A binder for this bacterial histidine triad (HIT) protein faces a mixed surface, where hydrophobic side chains lie beside acidic and basic ones across helices, strands and loops. It has to cover the nonpolar parts while accommodating the charges and exposed backbone around them. The binder here is a nanobody of 118 residues. Every structure and every judgement of binding below comes from computation, and nothing has been measured.

Target sequence: MPERFVLHPQLAADTFAVKELSLCRLVAMNCRAVPWLILVPRIAGAREIIDLAAAEQQQLIIEIALVSRLLQTEFKPDKINVAALGNVVPQLHVHIIARFTHDAAWPKPVWGNVNIEPYKPEDAEAFLNRLLNSKLLS

Starting nanobody: QVQLVESGGGLVQPGGSLRLSCVDSRSINDNTTANWYRQAPGKERELVAALFTGGITVYADSVKGRFTISRDNAKNTVYLQMRDLKPEDTAVYYCNLIYVYEDSGDPWGQGTQVTVSS

Predicted starting complex, target first:
């Protein structure tokens, strides 16, 4: 019996489910501080990048690059941060975050340095509209 | 296994209305992301509307104000209400669901044809 991919409950609770890519589910953090996207490889039981097959690792980097290009194009950040931590949520997931010299955490990583404050509804609609109408996600 | 079915398409005159339906064997709830896409002949598939958790909606600029996405959890159905239809809206319409807590599988059905013509 093949195991099924199921998104970790904490990731599900903290995010909007934006799109299924070839390998990953693309989700968006409900955190208004910065544009913050997450790629979750849809591979049951994956905890670390090395749990992925070689072709899947290659596909993951392709999708990280795609999402990085999306953030660069739509938000024109000063930097993009790419990180996989996993100490609290052990399911493999990669954060891709648009950073600005004026954002609340600069120059520190966002973890522990921003208030996790949800978007107001109209701001969430504007943000998600930018993502979903991008030709990079078509 | 998973069986997503779109319906409600048809032939309609410009200015007319249609309501598309999307039914899946799995239970739809407030956490399910629902999307409608469309694809006209010779064109790429494009987003039409999306409904996220918290009632957050997104529409393509070309349909904003004319189309409404909604969800009826009791009927396990997602709708696309289309009003003031134009020839440019002619396409096959596809529903796409993302089940946040469950495996989504391959979400694409056969679609439903909408034709807007005199």

Residues are numbered sequentially along each chain, without an antibody numbering scheme. Initially, the nanobody's second binding loop, CDR2, lies against target Phe16 and the helix containing Glu125 and Leu132. Its third loop, CDR3, reaches target residues from Phe5 to Arg25.

## Design 1: positions 98 and 101

Changing isoleucine 98 to asparagine and tyrosine 101 to phenylalanine makes the modelled interaction much weaker than in the starting design. No reliable complex is predicted. Ile98 originally rests against target Ala17, Lys19, Glu20 and Arg25, and a polar amide may suit their hydrocarbon portions poorly, although either substitution could be responsible.

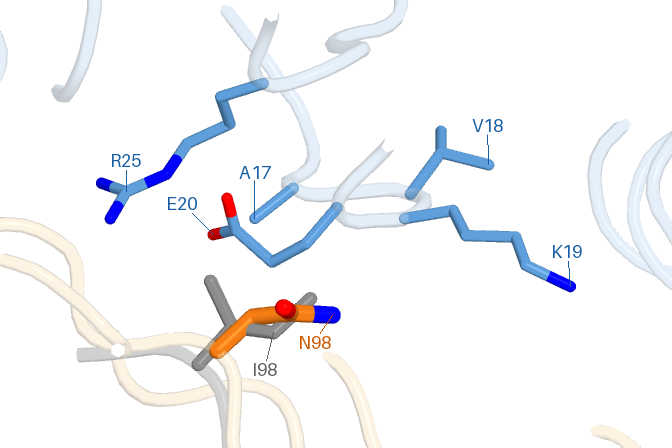
Isoleucine 98 to asparagine near target Ala17, Lys19 and Arg25, with the old side chain gray, the new one orange and target residues blue. Dashes in these pictures mark polar contacts in a single prediction; the text counts only contacts that most of the models share.

## Design 2: positions 33, 100 and 101

With threonine 33 to valine, valine 100 to leucine and tyrosine 101 to aspartate, computed binding goes down. Val33 lacks the hydroxyl that bonded to the backbone of target Ala17. Both CDR3 positions give up their packing against target Ala12, and a new backbone hydrogen bond to target Arg4 apparently does not compensate.

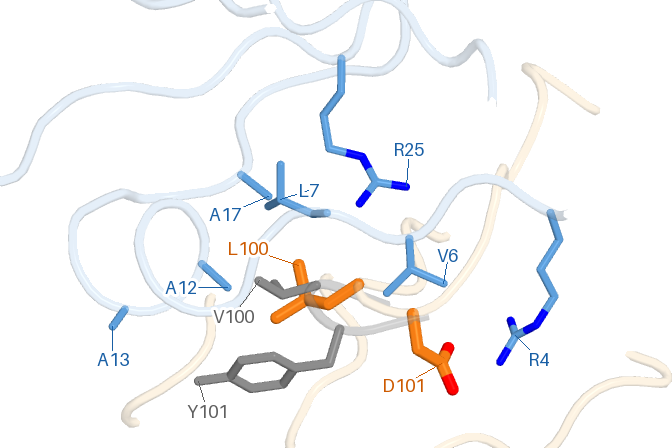
Valine 100 to leucine and tyrosine 101 to aspartate, with target Arg4, Ala12 and Arg25.

## Design 3: position 57

Substituting threonine 57 to tyrosine strengthens the modelled interaction, and this becomes the best design so far. The backbone hydrogen bond to target Glu125 is unchanged, but nanobody Phe52 now meets target Ala17, and Ile56 meets target Phe16. The ring may therefore help indirectly, by adjusting how CDR2 sits.

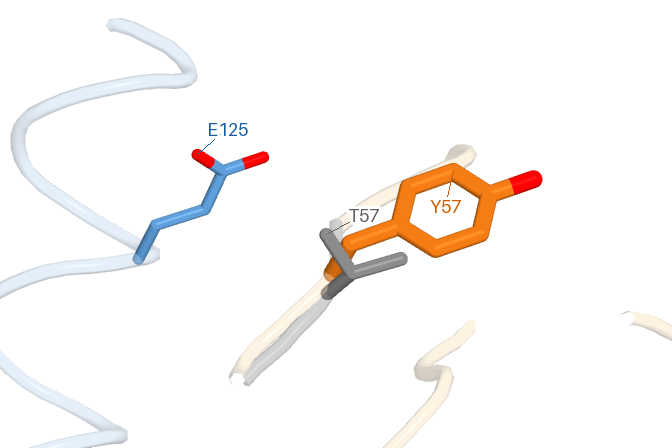
Threonine 57 to tyrosine beside target Glu125.

## Design 4: positions 101 and 104

Tyrosine 101 to histidine, together with serine 104 to arginine, lowers computed binding. The smaller, more polar histidine leaves target Ala12 and only grazes target Phe5 and Val6. Ser104 was hydrogen-bonded to target Glu20, whereas the long arginine finds no lasting partner despite its complementary charge.

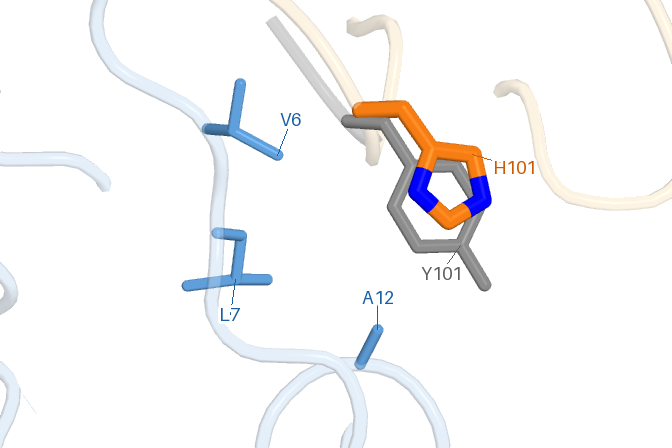
Tyrosine 101 to histidine, with target Val6, Leu7 and Ala12.

## Design 5: positions 34, 56 and 102

This design combines alanine 34 to leucine, isoleucine 56 to leucine and glutamate 102 to tyrosine. Computed binding goes up, and all three are carried forward.

Tyr102 keeps the backbone hydrogen bond to target Arg25 and adds nonpolar contact with target Val6. Leu56 stays against target Phe16, Pro121 and Ala124 but leaves Glu125, which now forms a salt bridge with nanobody Lys64. Leu34 has no consistent target contact. These gains seem to outweigh lost hydrogen bonds from nanobody Thr33 and Tyr57, but the credit cannot be divided.

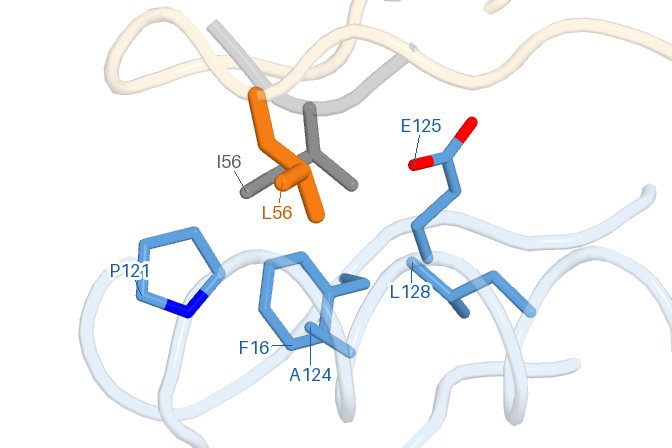
Isoleucine 56 to leucine among target Phe16, Pro121, Ala124 and Glu125.

## Design 6: positions 56, 57 and 101

The substitutions leucine 56 to isoleucine, tyrosine 57 to threonine and tyrosine 101 to leucine weaken the modelled interaction greatly. Position 56 trades target Phe16 for Glu125, and the salt bridge from nanobody Lys64 disappears. Leu101 retains a backbone hydrogen bond with target Leu7 but loses the ring's contact with target Ala12, so both loops may contribute.

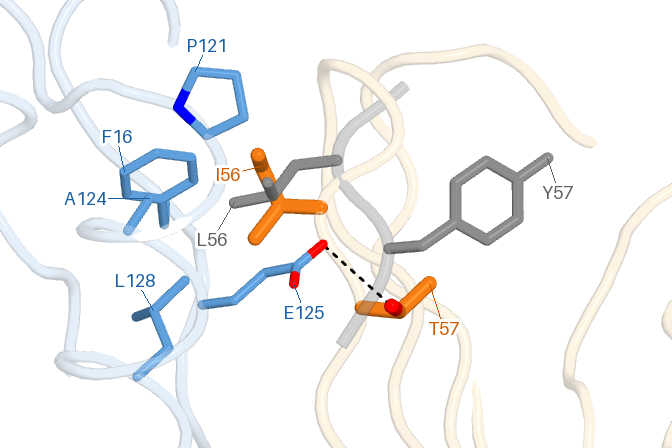
Leucine 56 to isoleucine and tyrosine 57 to threonine, with target Phe16, Pro121 and Glu125.

## Design 7: positions 103 and 104

When aspartate 103 to threonine accompanies serine 104 to threonine, computed binding falls. Asp103 had a salt bridge with target Arg42, though it also lay near the like-charged target Glu20, to which Ser104 was hydrogen-bonded. Neither threonine holds onto the target. The backbone bond with target Leu7 passes from nanobody residue 101 to 100, suggesting that the loop slips.

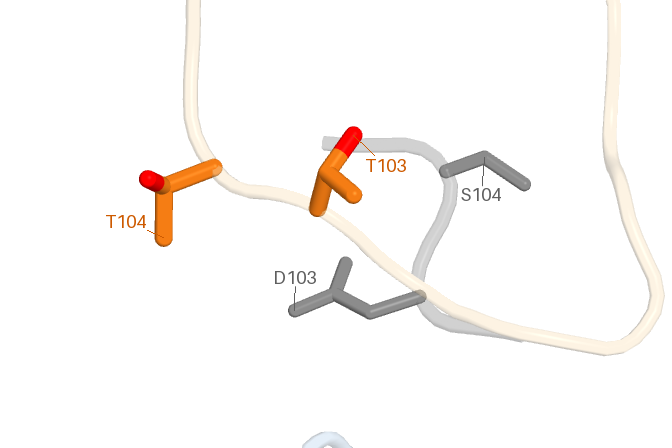
Aspartate 103 to threonine and serine 104 to threonine, with the old binder laid onto the new pose and no target residue close enough to draw.

## Design 8: position 104

On its own, serine 104 to aspartate sends computed binding sharply down. The residue abandons target Glu20 and forms a salt bridge with target Arg4, while the distant pairing of nanobody Lys64 with target Glu125 breaks. Replacing a hydrogen-bond donor with a carboxylate probably repels Glu20 and shifts the binder. A new salt bridge can thus accompany a poorer interface.

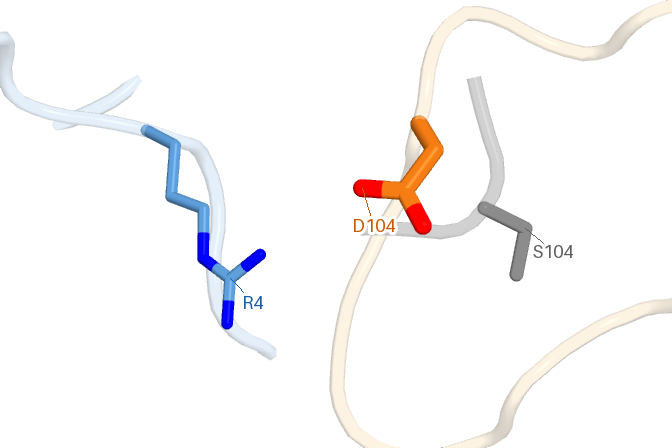
Serine 104 to aspartate with target Arg4, the old binder laid onto the new pose.

## Design 9: positions 57 and 59

After tyrosine 57 to arginine and tyrosine 59 to lysine, the modelled interaction is essentially unchanged, and both tyrosines stay. Position 57 still only brushes target Glu125. Position 59 bonds to target Glu125 and Asn129 through its backbone, which lysine supplies equally well. Neither new charge forms a salt bridge.

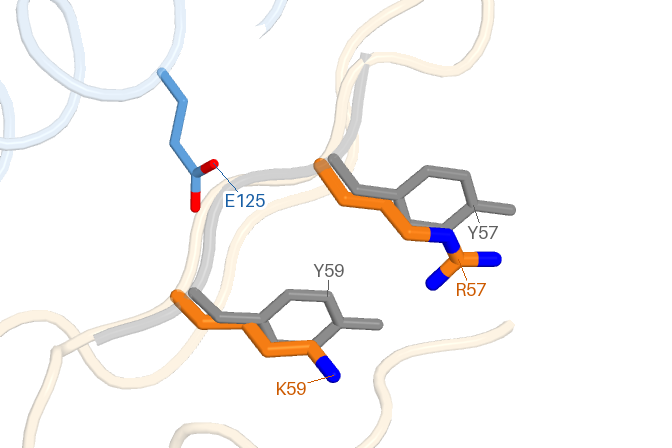
Tyrosine 57 to arginine and tyrosine 59 to lysine near target Glu125.

## Design 10: positions 52 and 103

Pairing phenylalanine 52 to glutamate with aspartate 103 to serine gives a far weaker modelled interaction, with no dependable placement of the binder. Phe52 had covered target Phe16, Leu128 and Leu132, a hydrophobic patch where burying a carboxylate should be costly. Ser103 also removes the charge that paired with target Arg42.

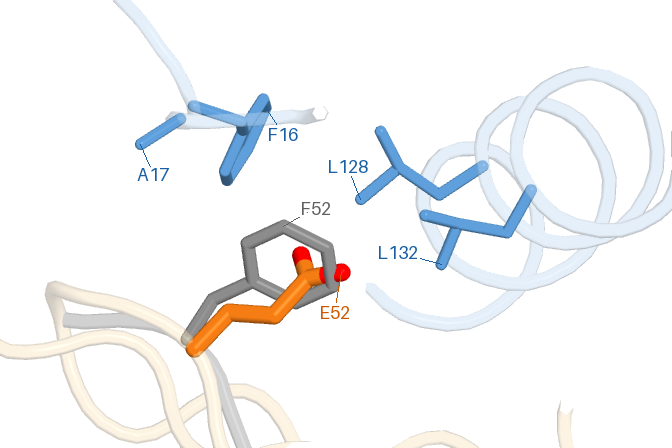
Phenylalanine 52 to glutamate, laid onto the earlier pose among target Phe16, Leu128 and Leu132.

## Design 11: positions 98, 101 and 104

Here the substitutions are isoleucine 98 to glutamine, tyrosine 101 to tryptophan and serine 104 to arginine. Computed binding drops steeply, and the binder's position becomes uncertain. Glutamine brings polarity to the contact with target Ala17 and Val18, tryptophan may crowd target Ala12, and arginine displaces the serine that bonded to target Glu20. Their separate effects are unknown.

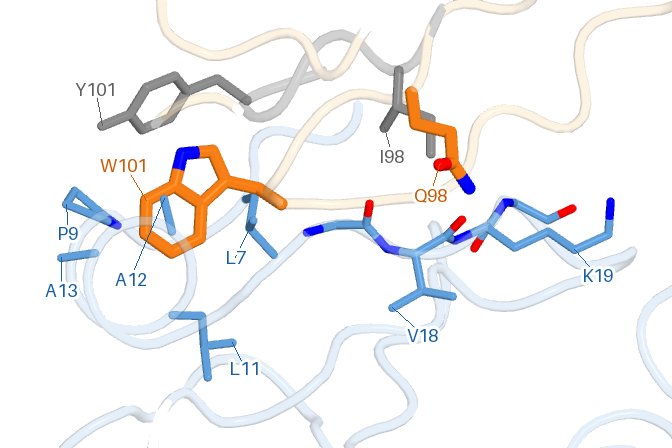
Isoleucine 98 to glutamine and tyrosine 101 to tryptophan, laid onto the earlier pose near target Leu7, Ala12 and Ala17.

## Design 12: positions 99 and 101

With tyrosine 99 to tryptophan and tyrosine 101 to phenylalanine, the modelled interaction gets stronger, giving a new best design so far. The contacts do not explain the gain, since position 99 keeps its backbone bond to target Arg25 and position 101 still engages target Leu7 and Ala12. Losing the hydroxyl might suit those nonpolar neighbours. Phe101 is evidently tolerated here, which points toward Asn98 as the difficulty in design 1.

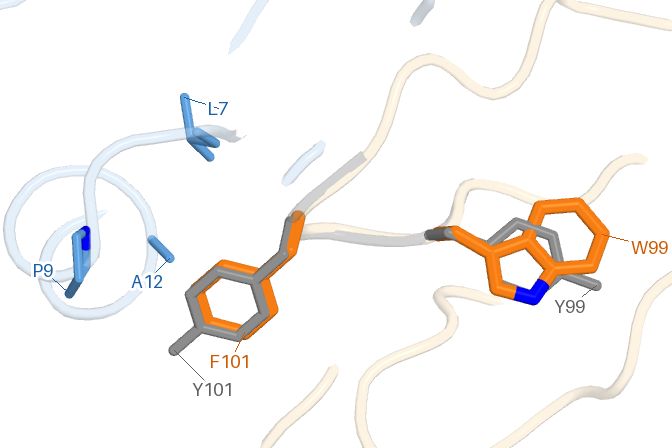
Tyrosine 99 to tryptophan and tyrosine 101 to phenylalanine, with target Leu7, Pro9 and Ala12.

## Design 13: positions 101 and 102

Introducing phenylalanine 101 to threonine and tyrosine 102 to histidine reduces computed binding greatly. Position 101 loses its backbone bond with target Leu7 and its packing against Ala12. Position 102 loses its close fit to target Arg4 and Val6 and its bond to Arg25. The larger rings may be holding this backbone in place.

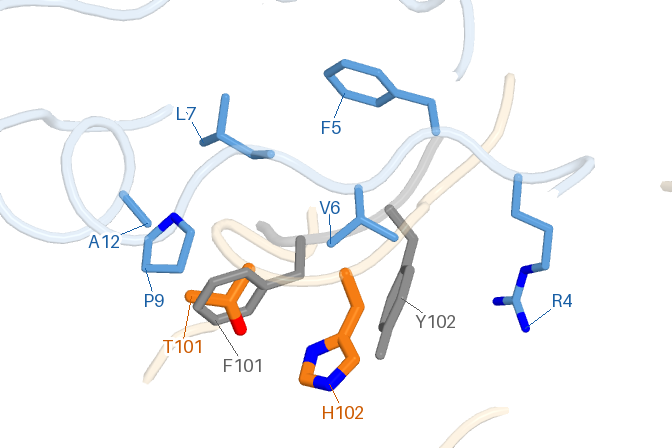
Phenylalanine 101 to threonine and tyrosine 102 to histidine, with target Arg4, Val6, Leu7 and Ala12.

## Design 14: positions 50, 101 and 104

Alanine 50 to aspartate, phenylalanine 101 to tyrosine and serine 104 to aspartate together leave the modelled interaction much weaker, without a trustworthy complex. Tyr101 served in earlier best designs, so the acids are likelier causes. Asp50 would lie near hydrophobic target Leu132, and Asp104, already harmful alone, would face target Glu20.

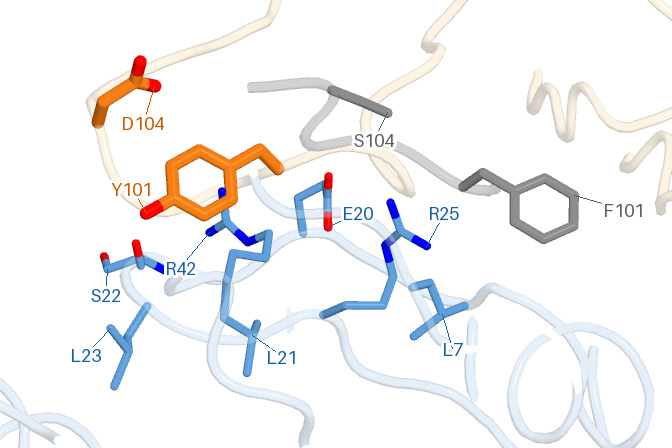
Phenylalanine 101 to tyrosine and serine 104 to aspartate, laid onto the earlier pose with target Leu7, Glu20 and Arg42.

## Design 15: positions 56, 57 and 102

The combination of leucine 56 to isoleucine, tyrosine 57 to threonine and tyrosine 102 to glutamate brings computed binding down. Ile56 loses target Phe16, while Glu102 keeps the backbone bond to target Arg25 but leaves Arg4 and Val6. These returns to starting residues support the value of the replaced set without singling out one member.

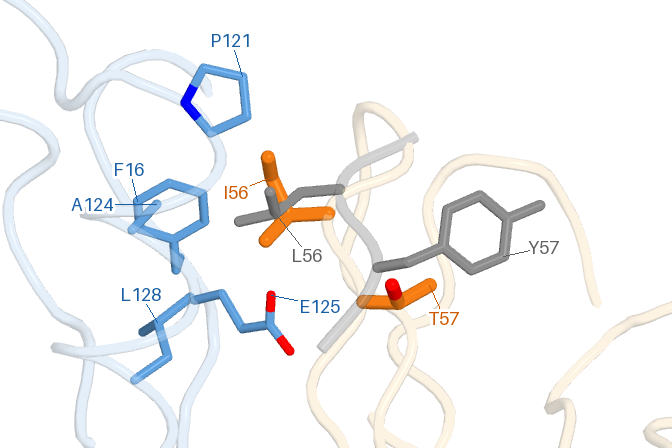
Leucine 56 to isoleucine and tyrosine 57 to threonine, with target Phe16, Pro121 and Ala124.

## Design 16: positions 59, 101 and 104

With tyrosine 59 to tryptophan, phenylalanine 101 to leucine and serine 104 to alanine, computed binding goes far down. Trp59 keeps its backbone bond to target Asn129 but loses that to Glu125. Leu101 again misses target Ala12, and Ala104, which has no hydroxyl, disengages from target Glu20.

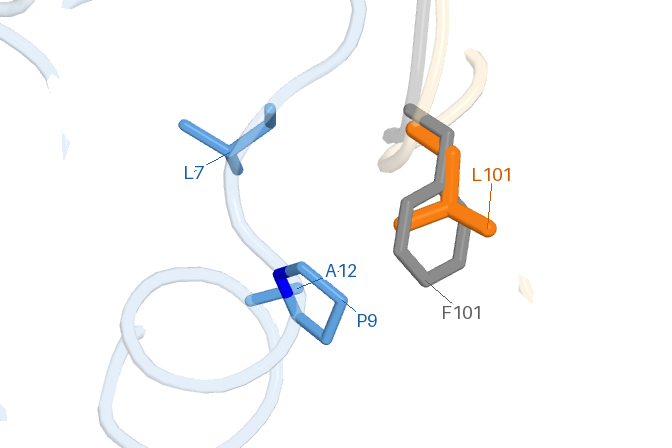
Phenylalanine 101 to leucine, with target Leu7, Pro9 and Ala12.

## Design 17: positions 59, 98 and 101

Changing tyrosine 59 to valine, isoleucine 98 to threonine and phenylalanine 101 to tyrosine makes the modelled interaction far weaker. The prediction settles on no convincing complex. Threonine is branched like isoleucine but offers less hydrocarbon to target Ala17, Lys19 and Arg25. That fits the other polar replacements at 98, although Val59 could also disturb the backbone bonds to the target helix.

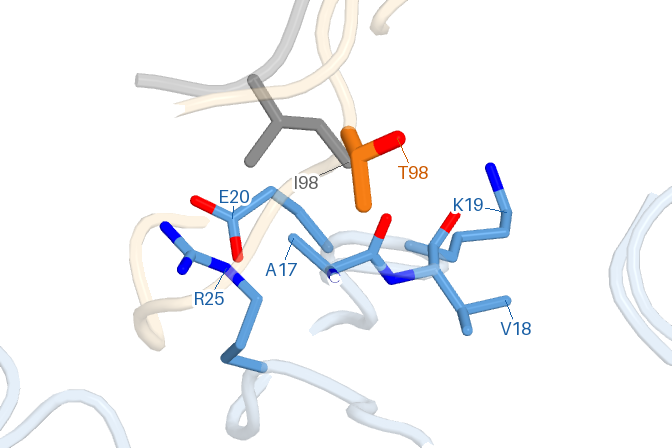
Isoleucine 98 to threonine, laid onto the earlier pose among target Ala17, Lys19 and Arg25.

## What the target asks of a binder

Design 12 is the best overall, with a confidently modelled interface and much stronger predicted binding than the start. It carries the substituted residues Leu34, Leu56, Tyr57, Trp99, Phe101 and Tyr102.

Final nanobody: QVQLVESGGGLVQPGGSLRLSCVDSRSINDNTTLNWYRQAPGKERELVAALFTGGLYVYADSVKGRFTISRDNAKNTVYLQMRDLKPEDTAVYYCNLIWVFYDSGDPWGQGTQVTVSS

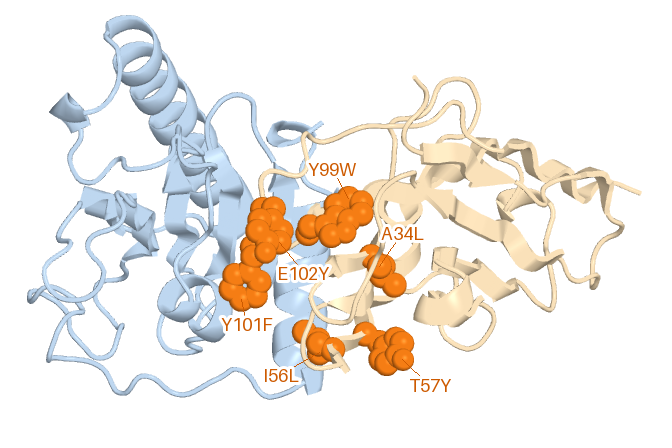
The whole final complex, with the target pale blue, the binder pale orange and side chains that differ from the start as orange spheres.

In CDR2, the predictions favor hydrophobic cover: Phe52 over target Phe16, Leu128 and Leu132, Leu56 against target Phe16, Pro121 and Ala124, and Val58 along the same helix. Tyrosine is preferred to threonine at 57, although arginine is tolerated alongside Lys59. Framework Lys64 supplies a countercharge for target Glu125.

In CDR3, they favor nonpolar Ile98 against target Ala17, Lys19 and Arg25, with backbone hydrogen bonds from residues 99 to 102 engaging target Leu7 and Arg25. Val100 and a phenylalanine or tyrosine at 101 cover target Ala12, while Tyr102 covers target Arg4 and Val6. Asp103 and Asp106 pair with target Arg42 and Lys19, respectively, and the small, polar Ser104 fits beside target Glu20.

The clearest predicted liability is aspartate at 104, which was tested alone. Combined substitutions also argue against polar residues at 98, acids at 50 or 52, smaller side chains at 101, and other replacements for Asp103 or Ser104.